Q: How does a small protein grip a surface where hydrophobic side chains and exposed backbone lie among charges of both signs? That is the problem posed by this site on a JAB domain-containing protein from Myxococcus.

The target: LLSEGGGLKGLVQQEPLALSQRPGVGAVRAAQVLAALELGRRSQRARERRPRLRTPKEIAAYLAPVLGALRREVFHVLCFNARNVLVHDARVAEGTMNTCPVDPREVFAAALTSRATSIVLAHNHPSGDPEPSVQDLGLTRHLVAGAQLLNIKVLDHVVMGDGGYVSMLERGLMPDEAREKRRAWSANGGGG

The starting minibinder: MRRRLTPEELRRLREQYPNVSPRFWELVERYNRGEIDLSELPFPDPNQFSVYRALVRVLRRGQ

A model of the two together, with the target as the first chain:
Amino acid sequence: LLSEGGGLKGLVQQEPLALSQRPGVGAVRAAQVLAALELGRRSQRARERRPRLRTPKEIAAYLAPVLGALRREVFHVLCFNARNVLVHDARVAEGTMNTCPVDPREVFAAALTSRATSIVLAHNHPSGDPEPSVQDLGLTRHLVAGAQLLNIKVLDHVVMGDGGYVSMLERGLMPDEAREKRRAWSANGGGG
Amino acid sequence: MRRRLTPEELRRLREQYPNVSPRFWELVERYNRGEIDLSELPFPDPNQFSVYRALVRVLRRGQ
Repeated sequence: LLSEGGGLKGLVQQEPLALSQRPGVGAVRAAQVLAALELGRRSQRARERRPRLRTPKEIAAYLAPVLGALRREVFHVLCFNARNVLVHDARVAEGTMNTCPVDPREVFAAALTSRATSIVLAHNHPSGDPEPSVQDLGLTRHLVAGAQLLNIKVLDHVVMGDGGYVSMLERGLMPDEAREKRRAWSANGGGG
Repeated sequence: MRRRLTPEELRRLREQYPNVSPRFWELVERYNRGEIDLSELPFPDPNQFSVYRALVRVLRRGQ
């Protein structure tokens, strides 16, 4: 009599059905539940992996959900340990559409605190155009110089746009310390 | 329109970077055959990262 046979199992089955059958209110609650489940799935996927990001394509794929569709410019530093595992993803600057002042102290604090041996610089362009600006190139040069003093490798600078990205490494836009040394060498000793 | 490394360019890179893993060079050859894009070429270990930059510089000289 009191044992309804359906017990906890029956309540679980009836609860979802009851929610979906109520007009208007059921639709709103169902949407809220589906949104919460989607957020939970996204959070679980992010938590389940500390990815090894070894190509510009893999770095951009990681960055797409992090930096995609933002209305403001945001600058991140991806920090890798000596075993090439991503150990920290720090947002070090946030600005307007056209201005995102980056403090090198924040960049290197993130890298040093995580004991990173290498980093990837990343930001987005709210305009949707991932082409690096002159200011982006200048900032990259400054950060590479600072990283060399700290024995930190800057692997790449990735700019995210609307549905695409630019890797400065892939484009040959990263500063080349060895080429700068050879150029200075040629100017001094190249009679030739 | 895709630039490939010549055999001489590849030989010079391998001589300049003798401690880079054989797997990296295998993937560079796949790139030369058109099987992967440059964006799919993994970095070597961070201490050997300069080989990737040198590779890109060689590929860009032909523009």

A: It has to cover the greasy patch while satisfying the polar groups around it. All structures and outcomes here are computed, and none is measured. Initially, a binder loop lies along the target's Arg54 to Lys57, while the binder's third helix meets the target's Leu155, Leu169 and nearby charged residues.

Q: What does serine in place of the binder's Arg53 do?

A: It is predicted to be neutral, so the start remains the working design. This third-helix position gives up a hydrogen bond to the backbone of target Pro175, and serine only grazes target Leu169. Binder Glu40 also loses its salt bridge to target Lys57, suggesting that neither link is essential here.

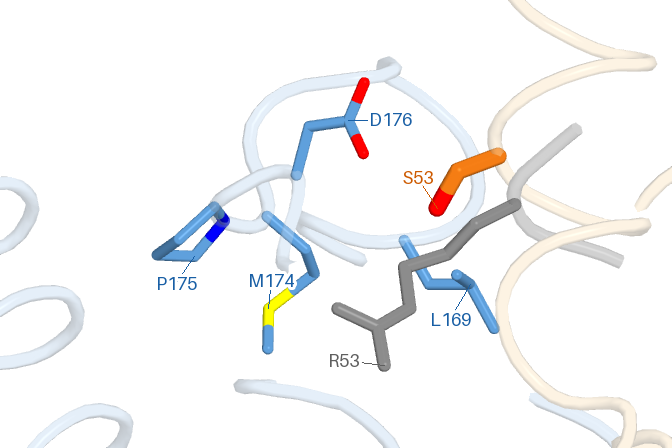
Serine (orange) in place of Arg53 (gray), with target Leu169 and Pro175 in blue. Each close-up shows one of several predicted models, with close polar atoms joined by dashes; some don't hold up in repeat predictions, and the text doesn't count them.

Q: What about aspartate in place of Ser39, leucine in place of Phe43, histidine in place of Arg57 and methionine in place of Arg60?

A: The set is computed to be unfavorable. No reliable pose emerges, so the new contacts are unknown. Phe43 normally nestles against target Pro56, Ile59, Leu155 and Leu169, a patch leucine may fill less well, but any of the mutations could be responsible.

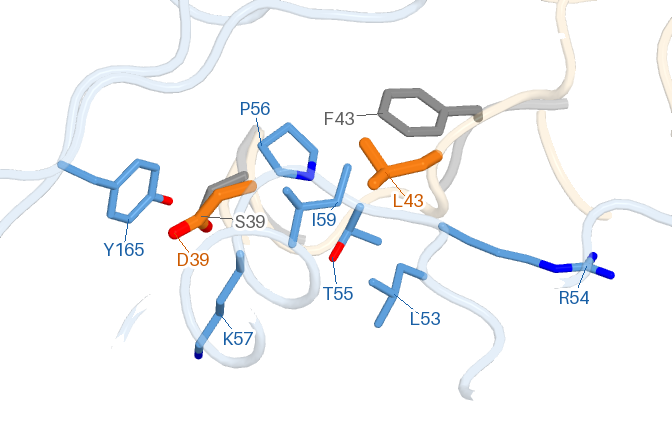
Leucine in place of Phe43 and aspartate in place of Ser39, overlaid on the earlier pose near target Pro56, Lys57 and Ile59.

Q: And tyrosine in place of each of Leu38, Glu40 and Phe43, with tryptophan in place of Ser39?

A: This variant comes out behind in the prediction. Its placement is uncertain, though so many large rings might crowd a loop that runs close against target Thr55 and Lys57.

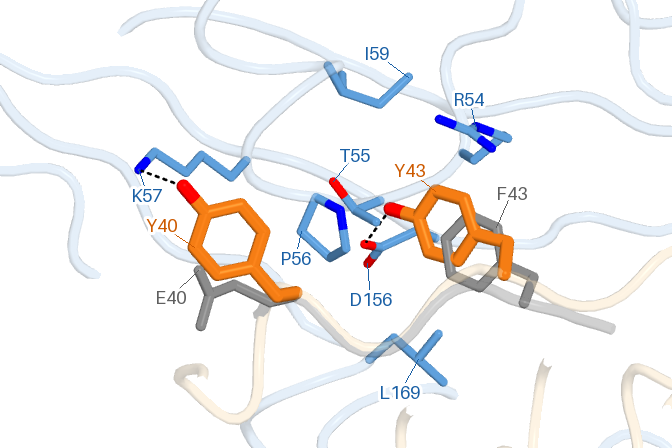
Tyrosine in place of Phe43 and Glu40, near target Pro56, Lys57 and Ile59.

Q: How does phenylalanine in place of Arg53 fare?

A: It comes out level in the prediction and is not kept. The ring rests on target Met174, perhaps offsetting the lost hydrogen bond to target Pro175. Binder Arg60 also stops packing against target Arg171.

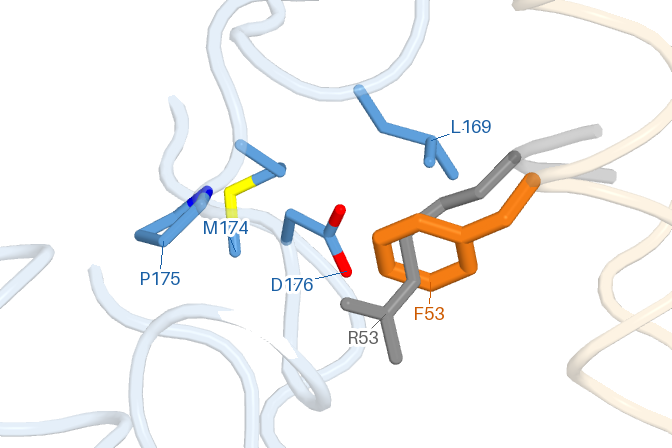
Phenylalanine in place of Arg53, beside target Met174 and Pro175.

Q: Take alanine in place of Ser39, methionine in place of Leu41, glycine in place of Pro44 and glutamate in place of Arg60. What happens?

A: The combination is computed to be strongly favorable and becomes the working design. Gly44 gains a backbone hydrogen bond to target Asn84, plausibly because glycine offers flexibility and an amide hydrogen that proline lacks. Ala39 retains the backbone bonds to target Thr55 and Lys57, and Met41, like leucine, makes little contact. Glu60 removes a positive charge beside target Arg171 but forfeits bonds to the target backbone. No single mutation can take the credit.

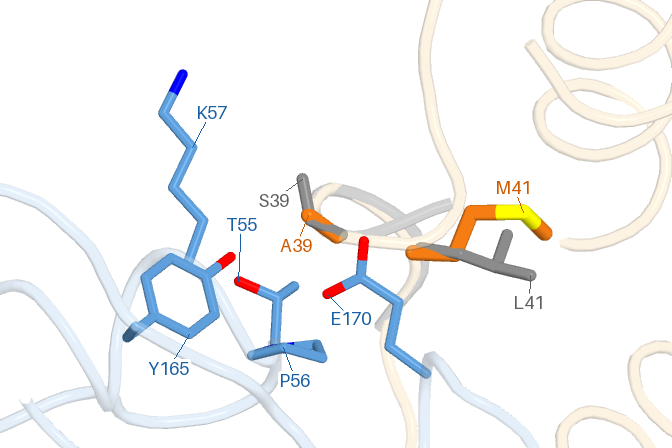
Alanine in place of Ser39 and methionine in place of Leu41, near target Thr55, Pro56 and Lys57.

Q: From there, what of phenylalanine in place of Asp37, glutamate in place of Met41 and leucine in place of Phe43?

A: They are expected to hurt badly. Removing Asp37 should relieve repulsion from target Glu170, yet the model finds no convincing pose. Losing the Phe43 ring is one possible cause.

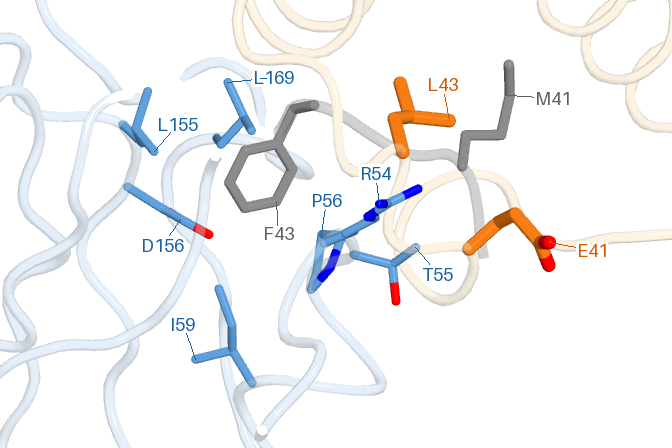
Leucine in place of Phe43 and glutamate in place of Met41, overlaid on the earlier pose near target Arg54, Pro56 and Ile59.

Q: How about valine in place of Ala39, leucine in place of Arg53 and lysine in place of Arg57?

A: That variant greatly underperforms in silico, with no dependable pose. In the working design, both arginines form salt bridges with target Asp176. Leucine cannot do that, and branched valine may strain the loop, but the trial does not separate these effects.

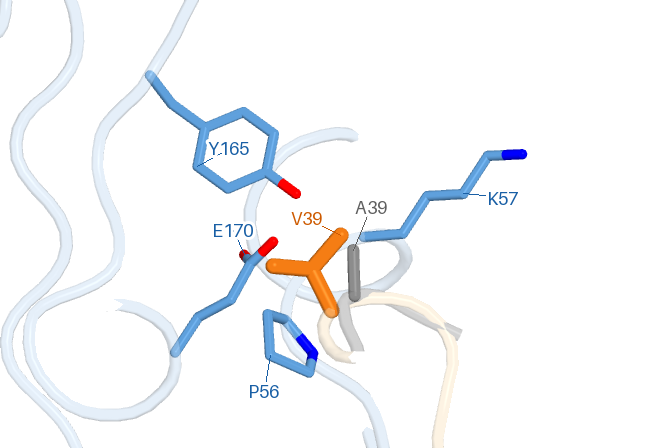
Valine in place of Ala39, overlaid on the earlier pose near target Pro56 and Lys57.

Q: And asparagine in place of Arg2, valine in place of Phe43 and leucine in place of Arg53?

A: These are predicted to be severely deleterious. The complex is too uncertain to read, but the mutations remove Arg2's salt bridge to target Glu170, Arg53's charge and much of position 43's hydrophobic bulk.

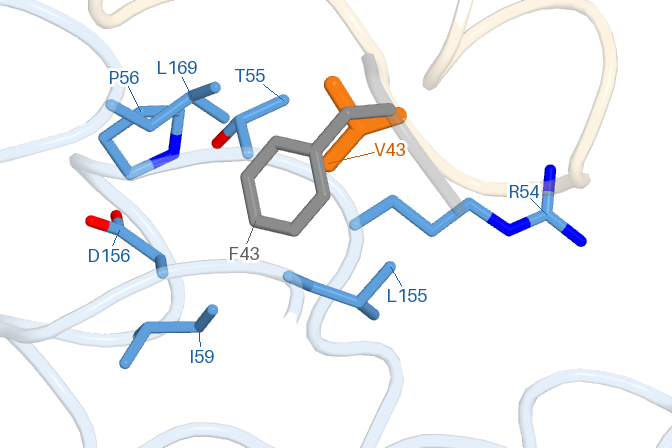
Valine in place of Phe43, overlaid on the earlier pose near target Ile59, Leu155 and Leu169.

Q: What does lysine in place of Ala39 do alone?

A: It is expected to hurt. The backbone bonds survive, and the new side chain lies against target Lys57. Repulsion between the two lysines may outweigh that added contact.

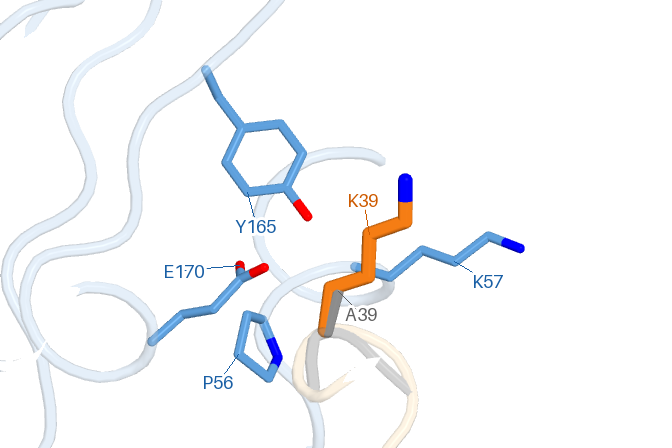
Lysine in place of Ala39, beside target Lys57.

Q: What follows from lysine in place of Arg2, glutamine in place of Pro42, tyrosine in place of Arg53 and glutamate in place of Arg57?

A: The design falls far behind in the prediction and cannot be placed reliably. Target Asp176 loses both arginine partners and may face a negative charge instead, though the other mutations could also contribute.

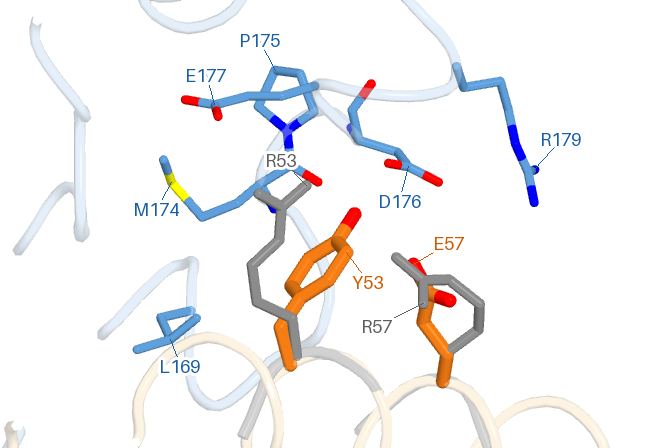
Tyrosine in place of Arg53 and glutamate in place of Arg57, overlaid on the earlier pose near target Asp176, Glu177 and Arg179.

Q: And tyrosine in place of Phe49?

A: This mutation is predicted to be beneficial and joins the working design. The third-helix ring still lies against target Lys153 and Leu155, and now also reaches target Leu169 and hydrogen-bonds to the backbone of target Val154 and Leu155. The hydroxyl seems to suit a spot where backbone borders hydrophobic surface. Binder Arg53 also gains a bond to the backbone of target Met174.

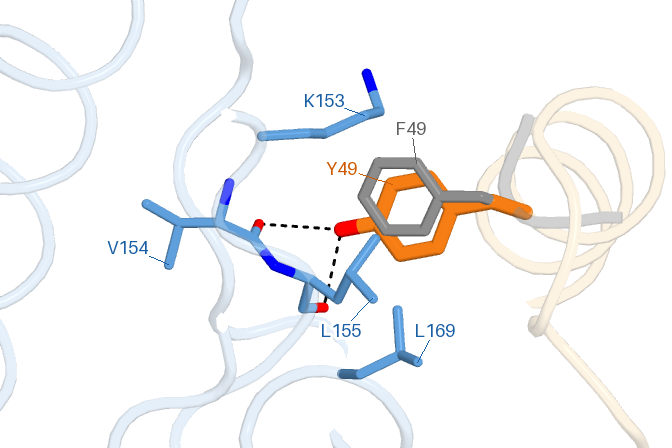
Tyrosine in place of Phe49, with target Lys153, Val154, Leu155 and Leu169.

Q: What about serine in place of Ala39, proline in place of Phe43 and leucine in place of Val56?

A: Together they are computed to be highly unfavorable. The binder adopts a different pose in which none of the three holds a steady contact. Proline lacks both the aromatic ring and an amide hydrogen, which could undo the packing and the backbone pairing with target Arg54.

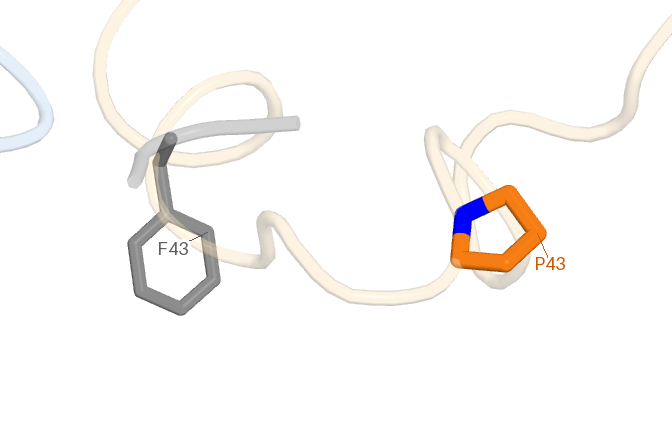
Proline in place of Phe43, with the old binder overlaid on the new pose and no target residue close enough to draw.

Q: And tyrosine in place of both Arg2 and Val56, valine in place of Ala39 and phenylalanine in place of Tyr49?

A: The result underperforms in silico by a wide margin, leaving no trustworthy pose. Tyr49's hydroxyl and Arg2's charge are gone. Earlier designs dock with Phe49, however, so that reversal alone is unlikely to explain it.

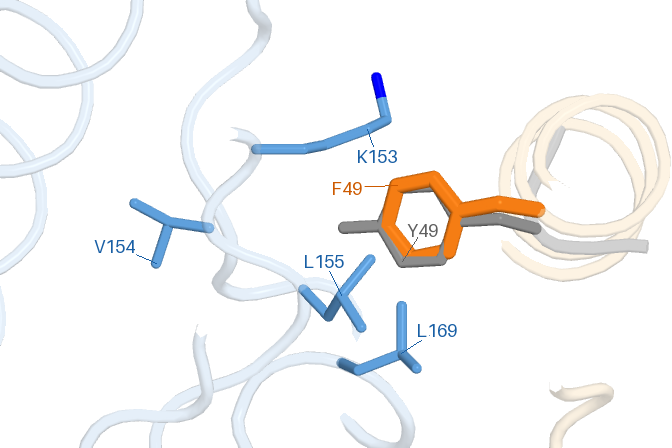
Phenylalanine in place of Tyr49, overlaid on the earlier pose near target Val154 and Leu155.

Q: What comes of serine in place of Ala39, arginine in place of Glu60 and glutamate in place of Arg61?

A: This set comes out ahead in the prediction and becomes the working design. Where Glu60 only brushes target Arg171, Arg60 bonds to its backbone and rests on target Gly172. Ser39 keeps the loop's backbone bonds, position 61 stays off the interface, and binder Arg2 loses its salt bridge. Arg60 is a plausible contributor, but it is not tested alone.

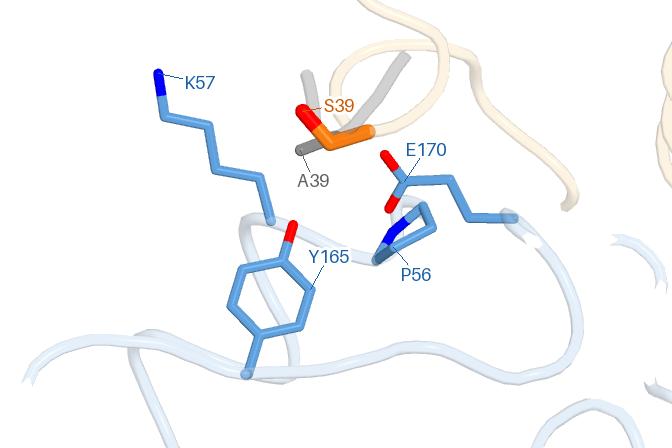
Serine in place of Ala39, near target Pro56 and Lys57.

Q: How does phenylalanine in place of Tyr31 fare?

A: It is predicted to be neutral and is not carried forward. Neither ring engages the target from this second-helix position, although binder Pro42 gains packing against target Arg54 and Thr55.

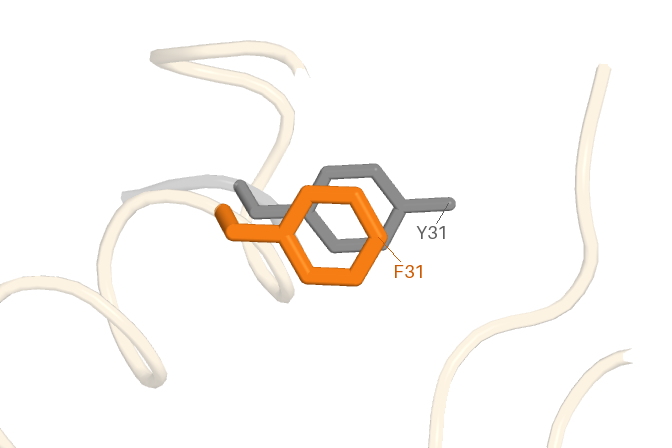
Phenylalanine in place of Tyr31, with no target residue close enough to draw.

Q: And leucine in place of Asp45?

A: It is expected neither to help nor to hurt, so aspartate stays. Both side chains merely skim target Asn84, suggesting that this loop position makes few demands.

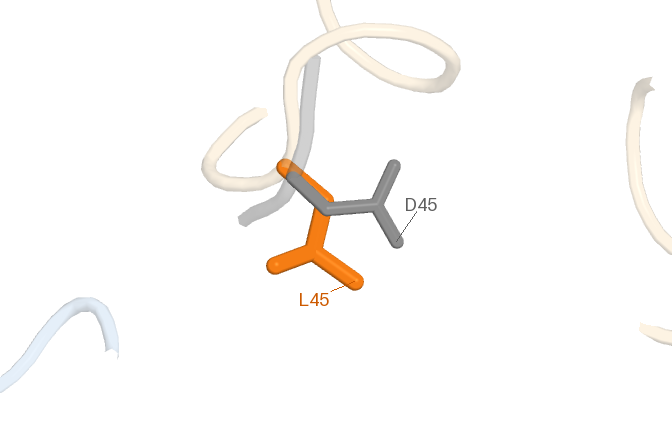
Leucine in place of Asp45, with no target residue near enough to show.

Q: What about asparagine in place of Arg53?

A: That is computed to be unfavorable. Arginine now lies against target Leu169 and Met174 and bonds to the backbone of target Met174 and Pro175, whereas the shorter asparagine hardly reaches the surface. Since serine and phenylalanine are neutral in the starting design, arginine's value appears to depend on the surrounding interface.

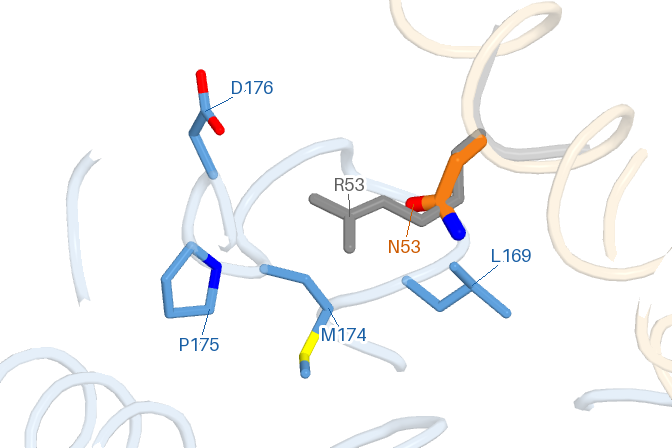
Asparagine in place of Arg53, near target Leu169, Met174 and Pro175.

Q: And tyrosine in place of Leu38?

A: It is predicted to be strongly deleterious. Leucine sits against target Glu170, and with tyrosine no credible pose forms. The larger ring may not fit, but the contacts do not establish why.

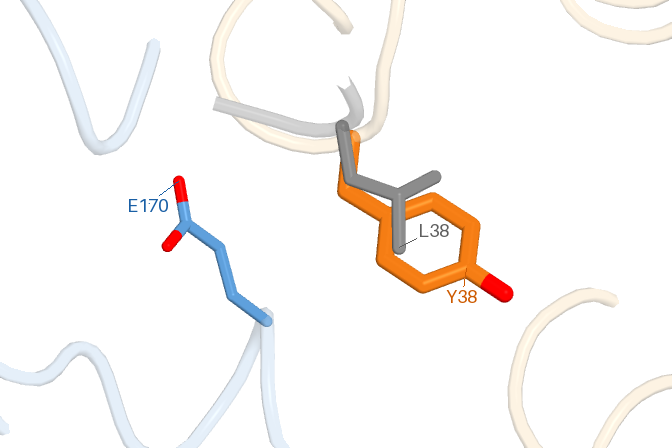
Tyrosine in place of Leu38, beside target Glu170.

Q: Which design is best overall?

A: The one with methionine in place of Leu41, glycine in place of Pro44, tyrosine in place of Phe49 and glutamate in place of Arg61, with Ser39 and Arg60 restored. It comes out far ahead of the start in the prediction, with a confidently modelled interface.

Its sequence: MRRRLTPEELRRLREQYPNVSPRFWELVERYNRGEIDLSEMPFGDPNQYSVYRALVRVLREGQ

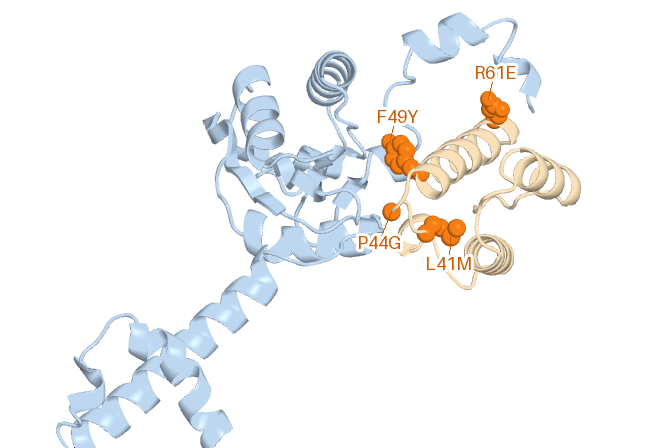
The final complex, with the target pale blue, the binder pale orange and side chains that differ from the start as orange spheres.

Q: So what does this target want from a binder?

A: The predictions favor aromatic packing framed by hydrogen bonds to backbone. Binder Phe43 covers the patch around target Pro56, Ile59, Leu155 and Leu169, helped by binder Tyr52, while Tyr49 supplies both a ring and a hydroxyl. In the binder loop, they favor leucine at 38, a small serine or alanine at 39, and glycine at 44, though glycine is tested only in combination. Arginines at binder positions 53 and 60 provide the reach to bond with the target backbone.

They disfavor tyrosine at 38, lysine at 39 and, in the refined interface, asparagine at 53. Every variant replacing Phe43 also falls behind, always alongside other mutations, so keeping that ring is the cautious choice.